The target is a DUF1488 domain-containing protein from Nitratireductor sp.

Target sequence: MQRLDLRSVRYDRLSGSVLFDARNCVVEVSLEALEALYKRKFDPEEAIVFAVREAKRLTVLAGRIPADDGKIHITTNMLLNDGLFGAENGS

Starting minibinder sequence: SEEERKAIRKAVEKAVKKVKRNPKLYESGSRLSIVELLVKEMVKEGLEITLETLQKAYEEFKKRYEASQ

Predicted complex (target, then binder):
């Protein structure tokens, strides 16, 4: 299970992504992917807040993806497809 | 709430202590470095992380850290 350590959350300006440590890897979600999910622009601070809000969803998605060189990259498509599922449940 | 205010204060006090041990986190670091530290401490206190709670924590951090210098 890829439980995300919320205390490790950070924004990496080089990749434009929010990072979380997990058990054996780093889980990465881009600011752009979060913007697509929420249909608004974020600065890095907002990206951190909303990534933490999405932590349960990110944990589930990370469990479906094999790590590549110690990183799990959660793409916009992965997030939006699961967001449709999550939106149905949270409507 | 009073419980939330106490938890924010506690998280901020811990963050201030950590920055006092490494002042470059504030002096040459970005606002983002402090935000990351505050979120870490707020999560440890069981706080809900929202833009509002984070802004309250950040303003309290600035106030306490600068007063302690």
């Amino acid at each position: 299970m890829q439980r995300l350590d919320l205390r490790s959350v950070r924004y990496d300006r080089l990749s434009g992504s929010v990072l979380f440590d997990a058990r054996n890897c780093v889980v990465e979600v881009s600011l752009e992917a979060l913007e697509a999910l929420y249909k608004r622009k974020f600065d890095p601070e907002e990206a951190i807040v909303f990534a933490v809000r999405e932590a349960k969803r990110l944990t589930v998605l990370a469990g479906r993806i094999p790590a590549d060189d110690g990183k799990i990259h959660i793409t916009t498509n992965m997030l939006l497809n699961d967001g449709l599922f999550g939106a149905e449940n949270g409507s | 709430s009073e419980e939330e205010r106490k938890a924010i204060r506690k998280a901020v006090e811990k963050a201030v202590k950590k920055v006092k041990r490494n002042p470059k986190l504030y002096e040459s670091g970005s606002r983002l470095s402090i935000v990351e530290l505050l979120v870490k401490e707020m999560v440890k206190e069981g706080l809900e992380i929202t833009l509002e709670t984070l802004q309250k924590a950040y303003e309290e951090f600035k106030k306490r850290y600068e007063a302690s210098q």

Every structure and binding outcome here is a computer prediction, and none is a measurement.

The first variant puts tyrosine in place of Leu32, in the binder's third helix, and is a far poorer predicted binder than the starting design. The leucine lies against the target's Tyr11 and Pro44, whereas with tyrosine the binder has no reliable placement on the target. Those two rings offer a good surface for an aliphatic side chain, and a rigid phenol is probably too bulky to fit there. The starting design remains the template, the best design so far, on which the next mutation is made.

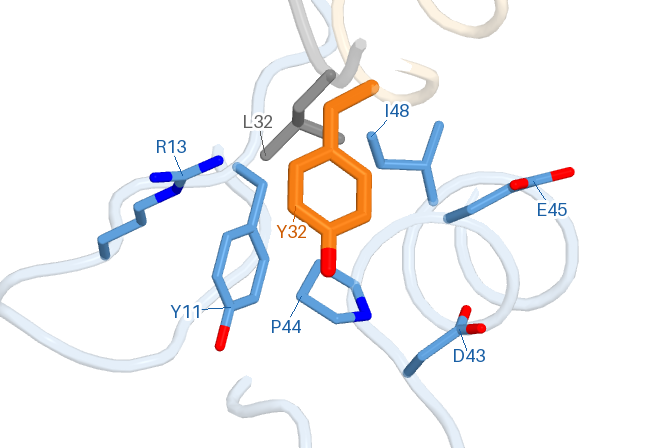
Tyrosine (orange) in place of the binder's Leu32 (gray), with target residues including Tyr11, Pro44 and Ile48 in blue. Throughout, dashed lines are the polar contacts of just the one model drawn; some don't hold up in repeat predictions, and the text doesn't count them.

Arginine in place of Thr50, in the loop before the binder's fourth helix, is expected to hurt. Either residue only grazes the target's Val49, but two contacts disappear elsewhere: binder Val39 leaves target Val9, and binder Leu51 leaves target Phe50. The cost may therefore be indirect, with the altered loop changing how the flanking helices sit. Threonine stays.

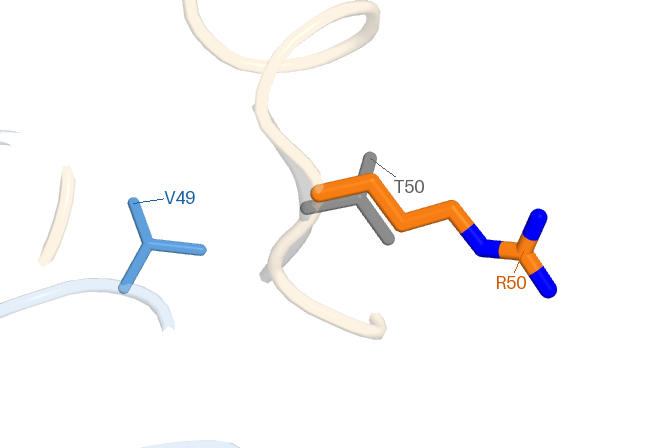
Arginine in place of the binder's Thr50, beside the target's Val49.

With glutamine in place of Glu36, in the third helix, the design is a better predicted binder. The glutamate rests against the target's Arg10 and hydrogen bonds to the backbone of its Tyr11, both in a strand. Glutamine keeps these interactions and adds contact with the target's Ile48. The glutamate has no salt bridge with Arg10 to give up, and a neutral amide is plausibly easier to bury beside an isoleucine than a carboxylate is. This variant becomes the template.

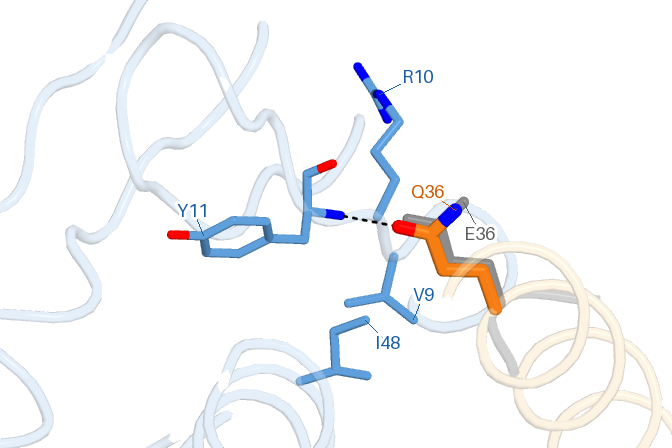
Glutamine in place of the binder's Glu36, with the target's Val9, Arg10, Tyr11 and Ile48.

On the new template, tyrosine in place of Leu32 is again expected to hurt badly. The leucine's fit against the target's Tyr11 and Pro44 gives way to a complex too uncertain to interpret, so the binder's Gln36 does not appear to make room for the ring.

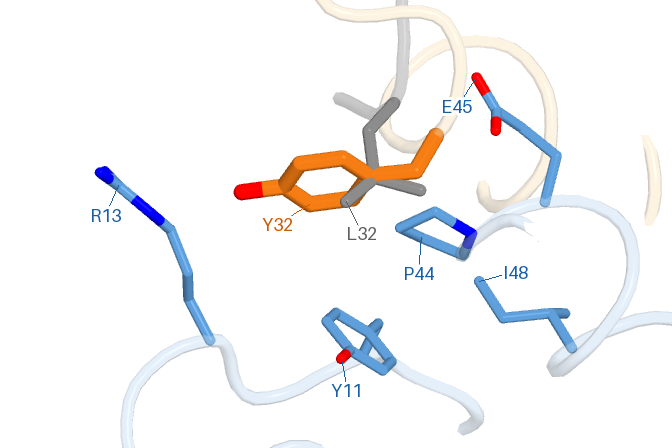
Tyrosine in place of the binder's Leu32, near the target's Tyr11, Arg13, Pro44, Glu45 and Ile48.

Asparagine in place of Val35, also in the third helix, makes a much poorer predicted binder. Both side chains touch the target's Glu45, but the binder's other contacts with that glutamate rearrange. Arg31 loses its salt bridge and Leu54 its packing, while Leu32 picks up contact and a backbone hydrogen bond. The small, nonpolar valine seems to support an arrangement around Glu45 that asparagine disturbs, and the new contacts evidently do not compensate.

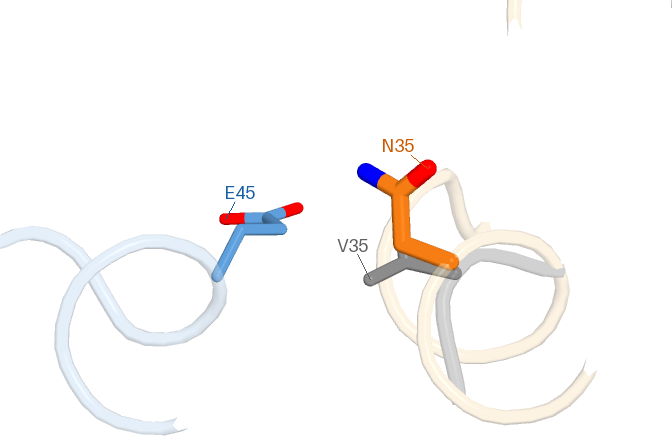
Asparagine in place of the binder's Val35, beside the target's Glu45.

Next comes tyrosine in place of Leu51, in the binder's fourth helix, and predicted binding is far poorer. The leucine spans Glu46, Val49 and Phe50 on a target helix, a largely hydrophobic patch that suits its branched side chain. With tyrosine, no dependable binding mode emerges. The longer ring or its hydroxyl may be hard to accommodate, though there are no contacts to tell which.

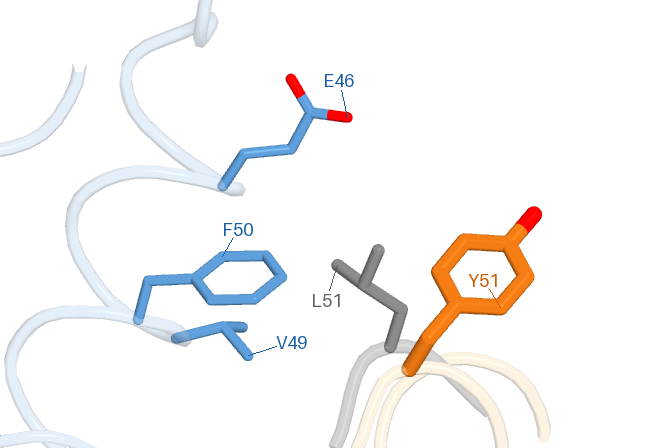
Tyrosine in place of the binder's Leu51, overlaid on the template's pose, with the target's Glu46, Val49 and Phe50.

Leucine in place of Val35 is expected to hurt a great deal. It still meets the target's Glu45, but the binder's Leu54 loses touch with that residue and its Leu32 gains contact, as happens with asparagine. Here the salt bridge from the binder's Arg31 survives, so neither its loss nor added polarity can explain both results. More likely, the site needs valine's compact, beta-branched shape.

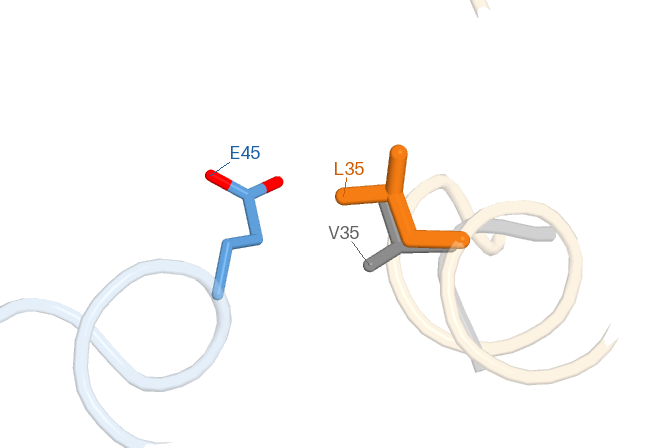
Leucine in place of the binder's Val35, next to the target's Glu45.

The variant with tyrosine in place of Lys44, toward the end of the third helix, is a poorer predicted binder. Lysine and tyrosine both lie against the target's Arg7. An aromatic ring can pair well with arginine, and the mutation removes a like charge, so the contacts do not explain this result. The template keeps its lysine.

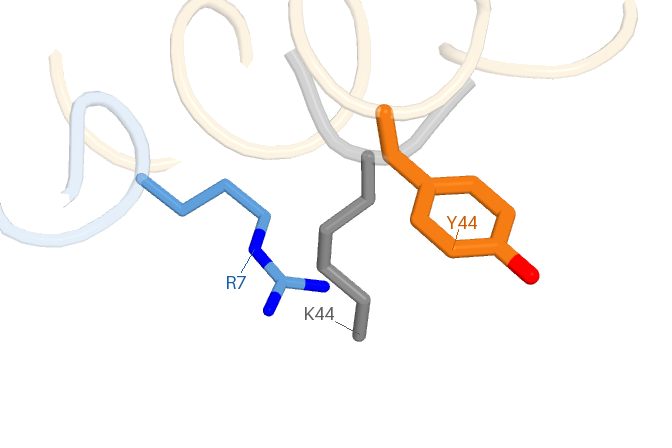
Tyrosine in place of the binder's Lys44, with the target's Arg7.

Putting methionine in place of Leu32 is expected to hurt. The methionine keeps the contact with the target's Pro44 and reaches its Glu45 and Ile48, but gives up Tyr11. A flexible, nonpolar chain is apparently tolerated better here than tyrosine's ring, yet the new neighbours do not seem to replace leucine's fit against Tyr11.

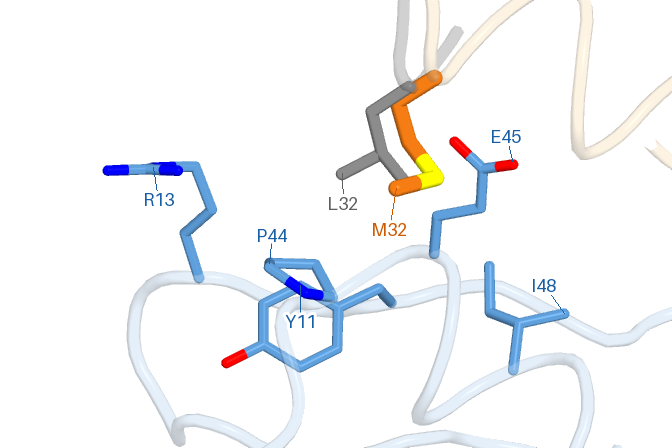
Methionine in place of the binder's Leu32, among the target's Tyr11, Arg13, Pro44, Glu45 and Ile48.

Lysine in place of Leu32 gives a far poorer predicted binder. Where leucine nestles against the target's Tyr11 and Pro44, lysine leaves the binder without a well-defined position. Although the target has acidic residues nearby, the spot itself probably calls for hydrocarbon, and burying a charged amine there would be costly.

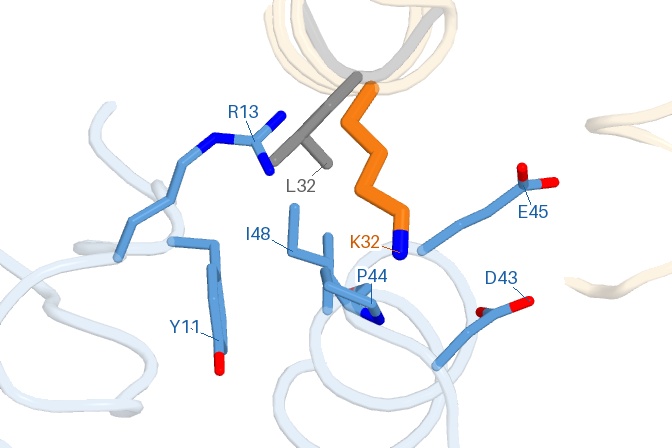
Lysine in place of the binder's Leu32, overlaid on the template's pose, with target residues including Tyr11, Asp43, Pro44 and Glu45.

Predicted binding is also much poorer with glycine in place of Val43, in the third helix. The valine covers the target's Leu6 and Arg7, and without it the model cannot settle on a complex. Glycine both removes the nonpolar side chain and tends to loosen a helix, and either effect could contribute.

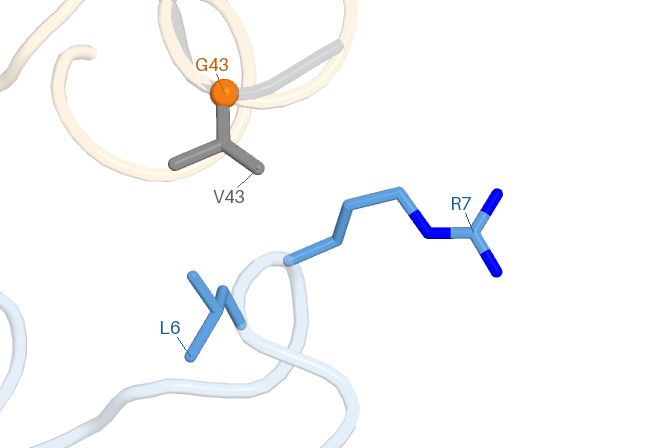
Glycine in place of the binder's Val43, overlaid on the template's pose, with the target's Leu6 and Arg7.

Phenylalanine in place of Val35 is expected to hurt severely. Like valine, the ring touches the target's Glu45, but once more the binder's Leu32 comes into contact with that glutamate while its Leu54 drops away. Three chemically different replacements now share this pattern. All extend farther from the backbone than valine, which suggests that space is the constraint.

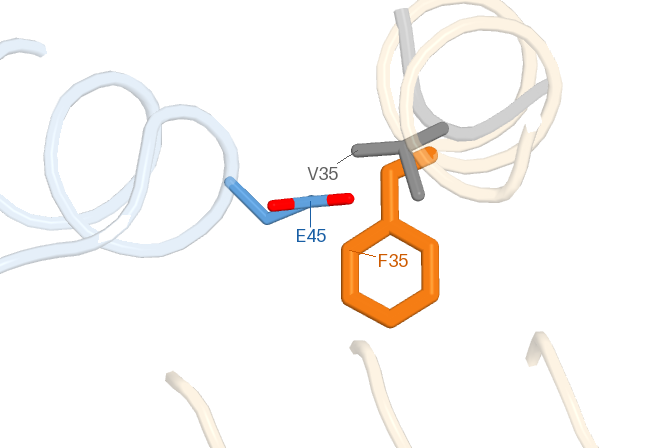
Phenylalanine in place of the binder's Val35, beside the target's Glu45.

Leucine in place of Val43 yields a better predicted binder. Its partners on the target are still Leu6 and Arg7, so no new partner accounts for the gain. The longer side chain may fit more snugly against Leu6 and the aliphatic stem of Arg7, and leucine also favors a helix more than valine does. Both readings agree with the glycine result. This variant, carrying Gln36 and Leu43, becomes the template.

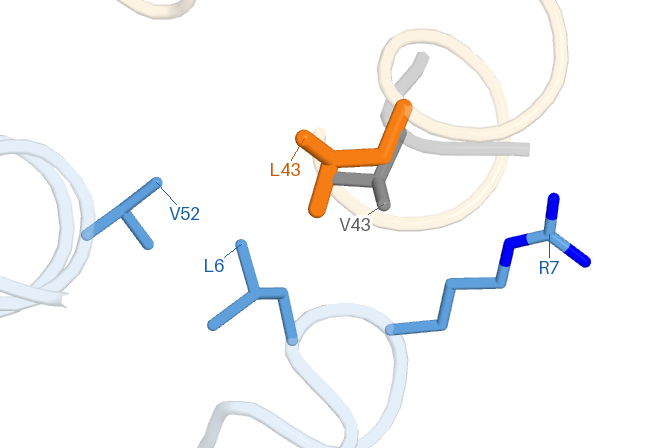
Leucine in place of the binder's Val43, with the target's Leu6, Arg7 and Val52.

Tyrosine in place of Leu32, now on this template, is a far poorer predicted binder. As before, replacing the leucine that sits on the target's Tyr11 and Pro44 leaves no trustworthy arrangement of the two chains. The same outcome in three backgrounds points to a local problem of fit.

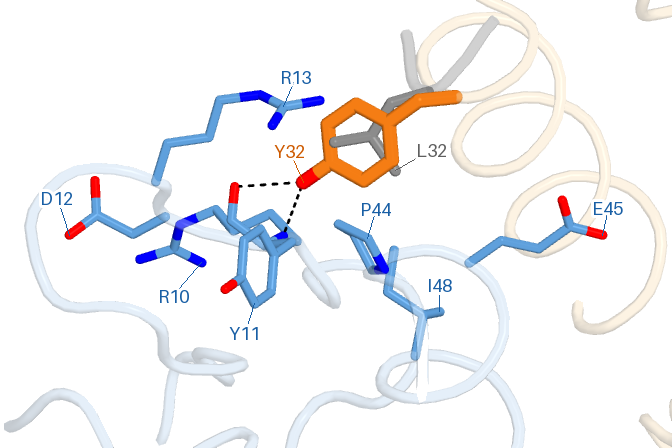
Tyrosine in place of the binder's Leu32, with target residues including Tyr11, Arg13, Pro44 and Ile48.

With lysine in place of Gln36, the design is a much poorer predicted binder. Glutamine contacts the target's Arg10 and Ile48 and bonds to its Tyr11 backbone, while the lysine variant cannot be placed with any certainty. Lysine would bring a positive charge up against Arg10. It also lacks the side-chain oxygen that lets glutamate and glutamine accept a hydrogen bond, and either difference may matter.

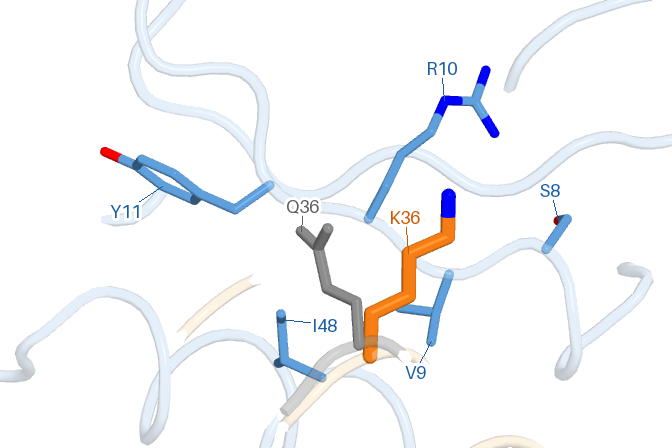
Lysine in place of the binder's Gln36, with target residues including Arg10, Tyr11 and Ile48.

Methionine in place of Gln36 is expected to hurt greatly. It preserves the packing against the target's Arg10 and Ile48 but loses the hydrogen bond to the Tyr11 backbone. This is the clearest sign that the position depends on that bond: a strand's backbone group needs a polar partner when it is covered, and methionine is a poor one. Glutamine stays.

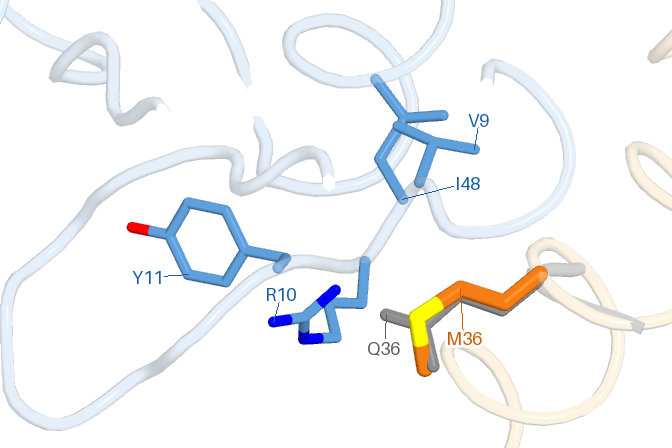
Methionine in place of the binder's Gln36, with the target's Val9, Arg10, Tyr11 and Ile48.

The best design overall has glutamine in place of Glu36 and leucine in place of Val43. It is a far better predicted binder than the starting design, and its interface is modelled with confidence.

Final sequence: SEEERKAIRKAVEKAVKKVKRNPKLYESGSRLSIVQLLVKEMLKEGLEITLETLQKAYEEFKKRYEASQ

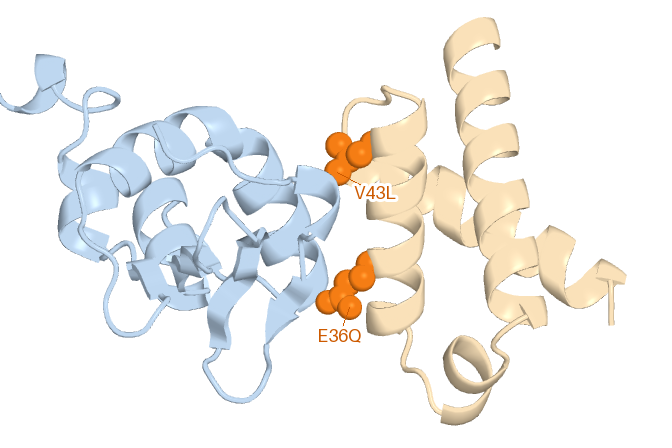
The whole final complex, with the target in pale blue, the binder in pale orange and the binder's Gln36 and Leu43 side chains as orange spheres.

Against this target, the predictions favor an interface carried mainly by the binder's third helix, with closely fitted aliphatic side chains around a polar anchor. That anchor is position 36, where glutamine hydrogen bonds to the target's Tyr11 backbone while touching its Arg10 and Ile48. Leucine is preferred at position 32, against the target's Tyr11 and Pro44, and at position 43, against its Leu6 and Arg7. Position 35 does best with a compact valine beside the target's Glu45, and position 51 in the fourth helix with leucine across the target's Glu46, Val49 and Phe50. Lysine at 44 and threonine at 50 each do better than the one alternative tried. The binder's Arg31 forms a salt bridge with target Glu45, and its Ile49 lies on target Val49 and Val52, although no variant tests either.

The predictions argue against tyrosine at binder positions 32 and 51, lysine or methionine at 32 and 36, side chains longer than valine at 35, and glycine at 43. Touching more of the target is not enough in itself: the mutations expected to help are modest ones that keep a residue's existing partners while adjusting its charge or size.